# Reshaping a nanobody against a Cellvibrio ferritin-like protein

The target is a ferritin-like domain-containing protein from Cellvibrio: MKTETNEHLVDWLRDAHAMENQMETLLKGQFERIEHYVELKAAIQAHLEATRSHQVSVRNSIERLGGDTSAIKDLGAKIMATGQNLVGTAMSDEVIKGAMTLYIFTHVAISSYSVLSSAADFYGDADVKHICEAALDDEIGMSKWLEKELPQLTQAFLTRTITSSDSASR

The starting nanobody, numbered sequentially like the target, is: QVQLVESGGGLVQPGGSLRLSCVASGFILSESWTNWFRQAPGKEREFVAGVRGRSGTIYYADSVKGRFTVSRDDAKNTVYLQMNSLKPEDTGVYYCKRDDYYSGDSLWGQGTQVTVSS

Every structure and binding outcome here comes from computation, not from experiment.

## The base of CDR3 and the residues facing target Asp138

The first variant changes binder Lys97 to Val in CDR3, where the lysine grazes the target's Glu39 and Trp145. As far as binding goes, the substitution is predicted to be detrimental, so the starting sequence remains the working design. No reliable pose emerges. The lysine may offer a useful charge near the target's glutamate, or help support its own loop.

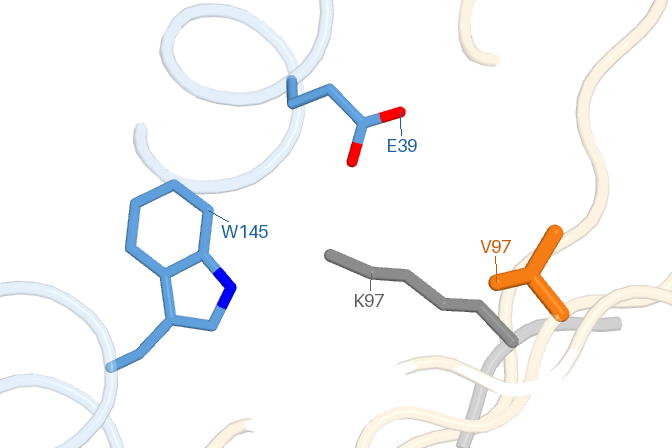
Binder Lys97 to Val near target Glu39 and Trp145, with the old side chain in gray, the new one in orange and target residues in blue. The close-ups each come from a single predicted structure, whose polar contacts are dashed; the text follows the consensus of the predictions, so the two can differ.

The next variant pairs binder Arg52 to Ile with Gly104 to Ile. The arginine, in CDR2, rests against target Asp138 and forms a salt bridge with it, while the CDR3 glycine skims target Lys144, Trp145 and Lys148. In predicted binding, the pair falls far short of the working design, and the complex cannot be placed with confidence. Isoleucine cannot form the salt bridge and may also crowd the glycine's site, so either substitution could be responsible.

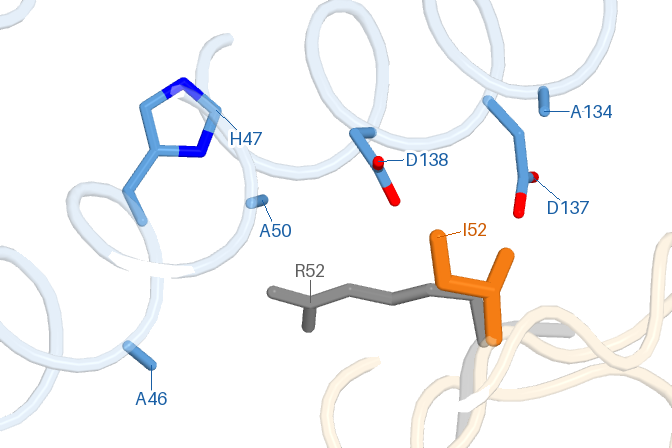
Arg52 to Ile, laid onto the earlier design's pose, with target His47, Asp137 and Asp138.

Binder Trp33 to Pro replaces a CDR1 ring that lies against the target's Asp138, Gly141 and Met142. In silico, this should lower affinity sharply, and no dependable pose remains. A glycine on a helix leaves a shallow hollow that a flat ring can cover. Proline probably leaves it bare, and also constrains the binder's backbone.

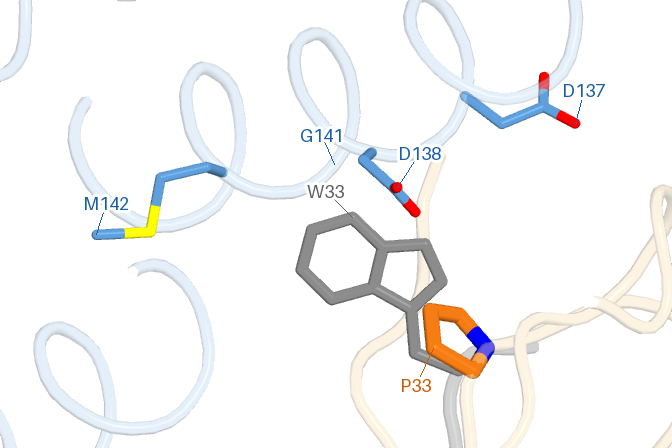
Trp33 to Pro beside target Asp138, Gly141 and Met142.

## CDR2 and CDR3 along the target's helices

Binder Tyr101 to Trp enlarges a CDR3 ring that contacts target Asp137 and Gly141. The modelled effect on binding is neutral, and the tyrosine stays. Tryptophan lies against target Ile140 and Gly141, while the salt bridge from binder Glu44 to target Lys41 disappears. The larger ring seems merely to trade one contact for another.

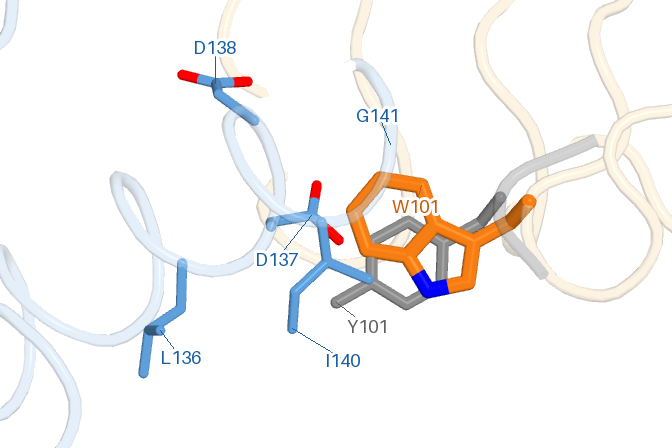
Tyr101 to Trp near target Asp137, Ile140 and Gly141.

Binder Arg52 to Lys comes together with Ser106 to Thr. The arginine pairs with target Asp138, and the CDR3 serine hydrogen-bonds to target Trp145. This variant is predicted to underperform the working design, and its placement is uncertain. Both substitutions are conservative, but lysine lacks arginine's broad hydrogen-bonding head, and threonine adds a branch beside the hydroxyl. Their effects cannot be separated.

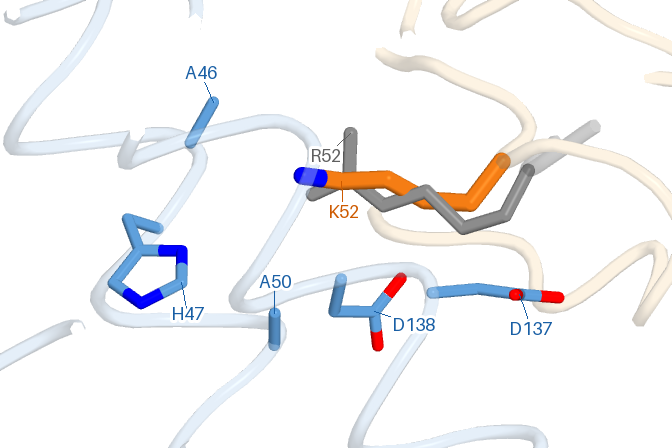
Arg52 to Lys with target His47, Asp137 and Asp138.

Binder Gly53 to Lys adds a side chain at a CDR2 position with no persistent target contact. Computed affinity drops steeply, and the model settles on no clear pose. Lost contacts cannot explain this, but the loop may need a backbone turn that glycine adopts most easily.

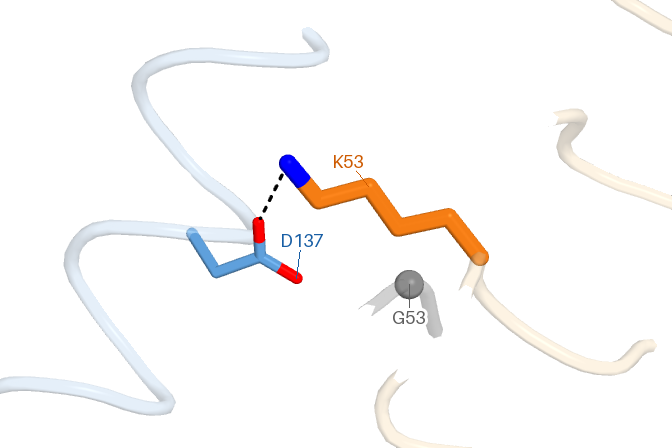
Gly53 to Lys near target Asp137.

Binder Asp99 to Pro alters a CDR3 residue that only brushes target Trp145. For binding, the prediction is strongly detrimental, with no trustworthy pose. Since the aspartate contributes little contact, the likelier cause is that proline's rigid ring distorts the loop.

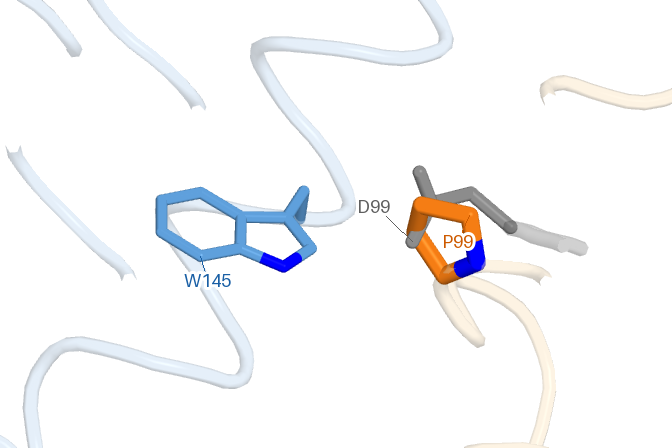
Asp99 to Pro beside target Trp145.

Binder Gly104 to Asn returns to the glycine near target Lys144, Trp145 and Lys148. The variant's predicted binding parallels the working design, which stays unchanged. The asparagine makes no lasting contact, and the pose shifts. Binder Phe47 moves from target Gln45 to Ala42, binder Arg52 gains a hydrogen bond to target His47, and binder Glu44 loses its salt bridge. These gains and losses appear to cancel.

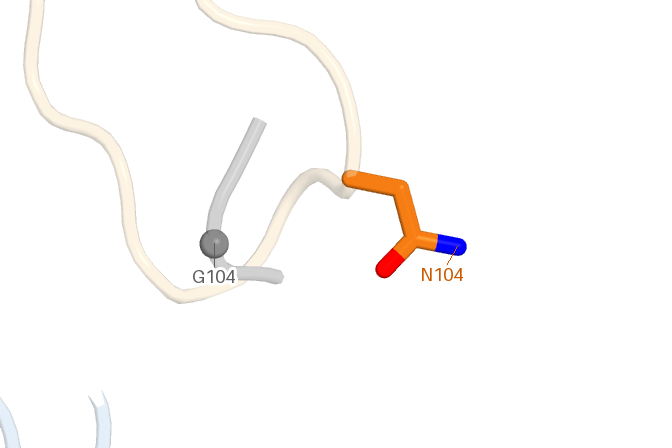
Gly104 to Asn, with the old binder laid onto the new pose and no target residue close enough to draw.

Binder Ser55 to Asp changes a CDR2 residue in faint contact with target Asp137. In silico, this should lower affinity, and the pose becomes unreliable. A carboxylate is plausibly repelled here, close to the target's Asp137 and Asp138.

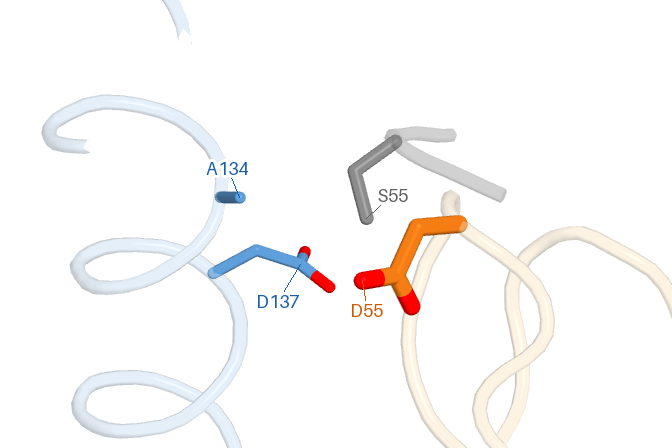
Ser55 to Asp near target Ala134 and Asp137.

Binder Asp105 to Thr removes a CDR3 carboxylate that forms a salt bridge with target Lys148. The substitution is predicted to be neutral for binding and is not kept. Threonine has no steady partner, which suggests that the bridge is worth little, as is common for charge pairs exposed to water.

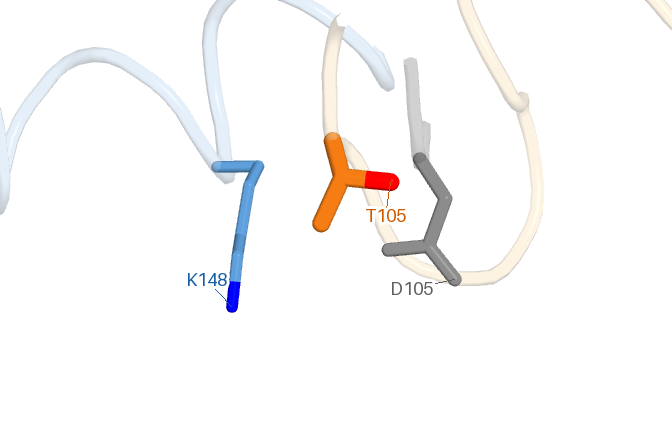
Asp105 to Thr beside target Lys148.

Binder Gly104 to Trp puts a large ring where glycine lightly meets target Lys144, Trp145 and Lys148. Modelled binding trails the working design by a wide margin, and no convincing complex forms. With asparagine tolerated, glycine itself seems dispensable. Bulky hydrophobic groups may be the difficulty, which would also fit the variant carrying isoleucine here.

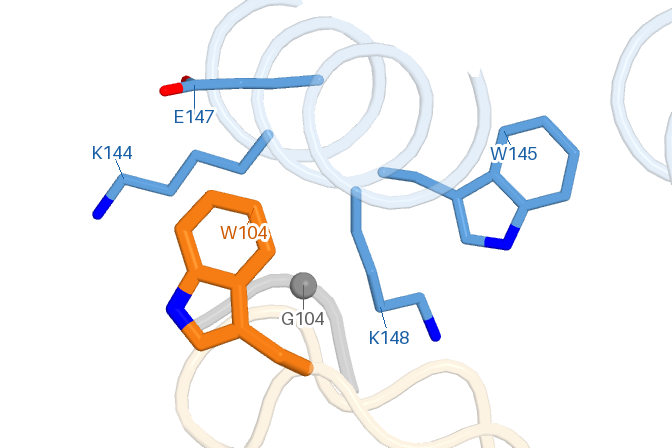
Gly104 to Trp with target Lys144, Trp145, Glu147 and Lys148.

## Residues around target Gly141 and Asp138

Binder Tyr101 to Ser removes the ring that rests on target Asp137 and Gly141. In silico, this should raise affinity, and the variant becomes the working design. Serine only grazes target Ile140, Gly141 and Lys144, so added contact does not explain the gain. Given that tryptophan matches tyrosine, perhaps either ring is awkward to accommodate and a small residue lets the loop settle.

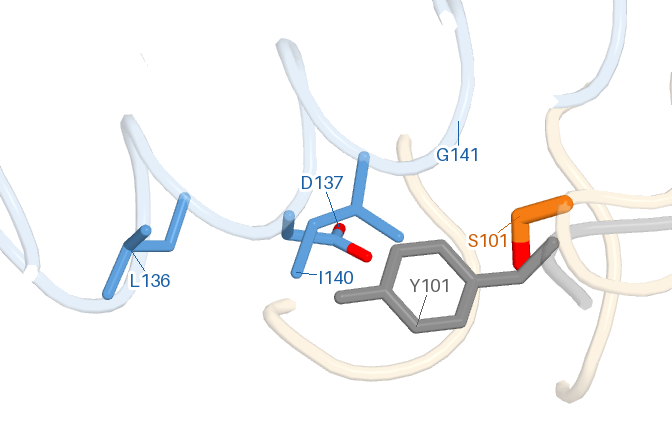
Tyr101 to Ser near target Asp137, Ile140 and Gly141.

Binder Tyr59 to Arg replaces a CDR2 ring that lies against target Ala50 and Ser53 and hydrogen-bonds to target Asp138. The computed effect on binding is severely detrimental, and the pose is left unresolved. Although acidic target residues are nearby, a flexible cation probably cannot replace a ring that both covers the helix and positions a hydroxyl.

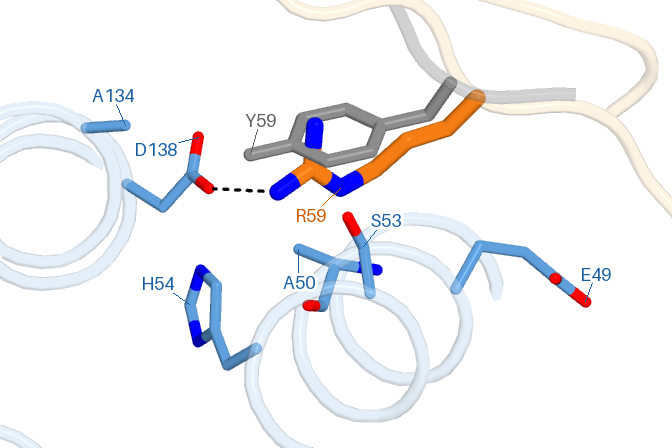
Tyr59 to Arg among target Glu49, Ala50, Ser53 and Asp138.

Binder Asp99 to Phe revisits the aspartate at the edge of target Trp145. This variant is predicted to far outperform the working design and takes its place, retaining Ser101. The new ring nestles against target Gly141, Lys144 and Trp145. It likely covers nonpolar surface that aspartate suits poorly, without proline's backbone constraint.

The pose also shifts. Binder Trp33 and Arg52 gain hydrogen bonds to target Asp137 and His47, respectively, and binder Phe47 takes over target Ala42 from binder Phe37. Phe47 gives up its backbone hydrogen bond to target Gln45, and binder Glu44 parts from target Lys41.

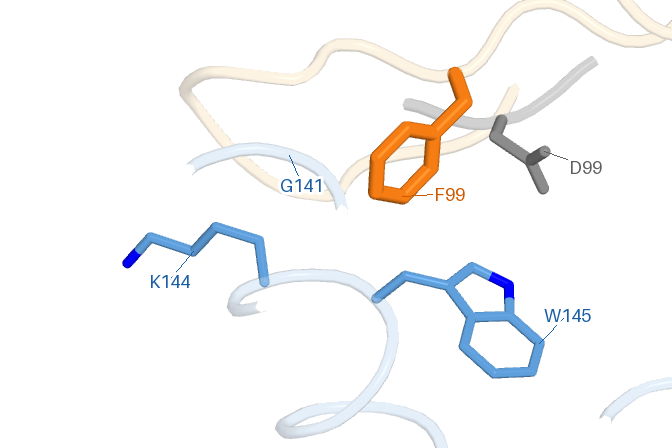
Asp99 to Phe with target Gly141, Lys144 and Trp145.

## The CDR2 flank and the edge of CDR3

Binder Ile58 to Val shortens a CDR2 residue in marginal contact with target Glu49. In silico, this should lower affinity substantially, so isoleucine stays. Valine makes the same slight contact, leaving the loss unexplained by the interface. Packing within the nanobody may be involved.

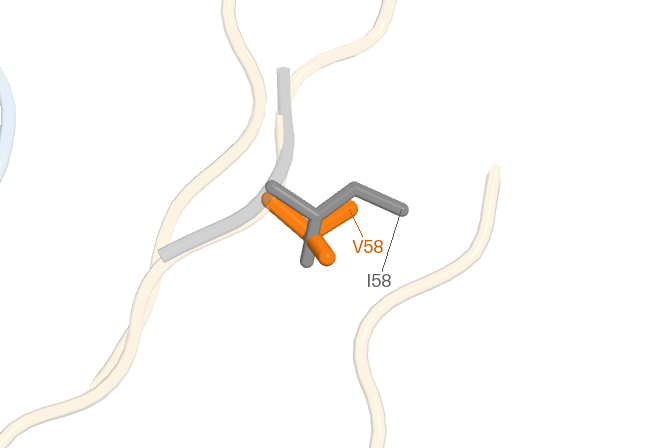
Ile58 to Val, with no target residue close enough to draw.

Binder Thr57 to Val is combined with Tyr102 to Lys. The CDR2 threonine sits against target Glu49 and Ala50, while the CDR3 tyrosine just reaches target Lys144. Together they are predicted to be beneficial, and both enter the working design. Each new residue keeps its predecessor's contacts. Swapping a hydroxyl for a methyl may suit the target's alanine, but neither substitution is tested alone, so neither can be credited.

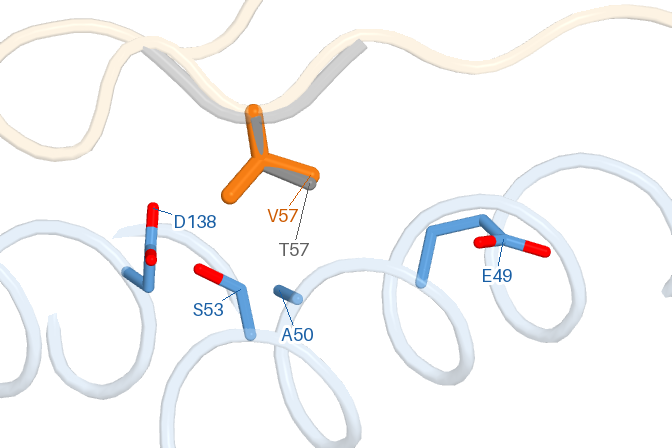
Thr57 to Val near target Glu49, Ala50 and Ser53.

Binder Ser55 to Arg replaces a serine that now rests on target Ala134 and hydrogen-bonds to target Asp138. Expected binding falls well below that of the working design, which keeps its serine. Arginine forms a salt bridge with target Asp138 and a hydrogen bond to target Ser53. However, binder Trp33 and Arg52 no longer pack against target Asp138, and Trp33 loses its hydrogen bond to target Asp137.

New contacts from binder Trp33, Phe37 and Glu44 to target Trp145, Glu39 and Arg160, respectively, apparently fail to compensate. Since aspartate also fares poorly, the site seems to prefer a small, uncharged side chain.

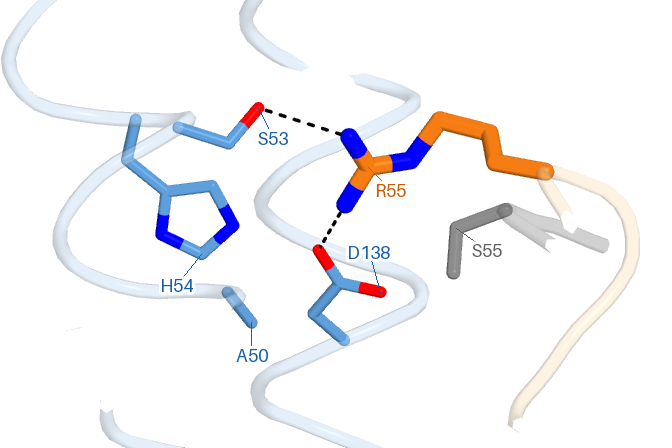
Ser55 to Arg, with the old binder laid onto the new pose, near target Ala50, Ser53 and Asp138.

## The assembled interface

The best design carries Thr57 to Val, Asp99 to Phe, Tyr101 to Ser and Tyr102 to Lys. It has a confidently modelled interface and is predicted to bind far better than the start.

Its sequence is: QVQLVESGGGLVQPGGSLRLSCVASGFILSESWTNWFRQAPGKEREFVAGVRGRSGVIYYADSVKGRFTVSRDDAKNTVYLQMNSLKPEDTGVYYCKRFDSKSGDSLWGQGTQVTVSS

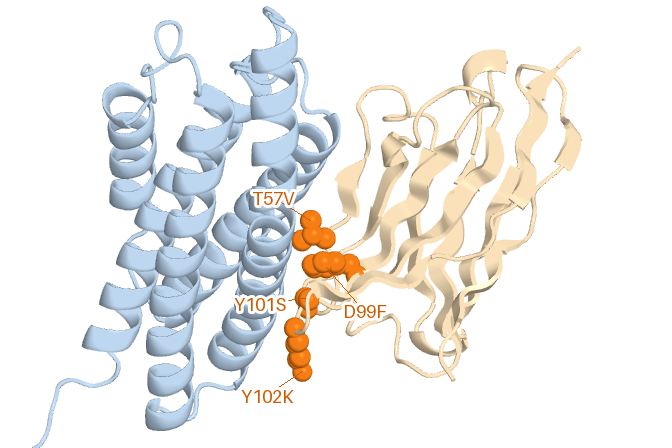
The whole final complex, with the target in pale blue, the binder in pale orange and side chains that differ from the start as orange spheres.

The predictions favor aromatic cover over the target's helical surface around Gly141. Binder Trp33 spans target Asp138, Gly141 and Met142, while binder Phe99 extends the cover to target Lys144 and Trp145.

Around the target's Asp137 and Asp138, they favor well-placed polar partners. Binder Arg52 bridges to Asp138 and hydrogen-bonds to target His47, and a small Ser55 on the binder also bonds to Asp138. Binder Trp33, Ser101 and the backbone at Arg54 hydrogen-bond to Asp137.

On the target's stretch from Ala42 to Ala50, the favored design places the rings of binder Phe47 and Tyr59 alongside its Val57, with binder Asp62 bonding to target Gln45. Binder Lys97, Gly53 and Ile58 seem worth preserving despite little direct contact, whereas the salt bridge to target Lys148 appears optional.

On the binder, the predictions argue against proline at 33 or 99, charge at 55, arginine at 59 and a bulky ring at 104. They favor side chains that fit the local surface and preserve neighboring contacts over those that simply add size or opposite charge.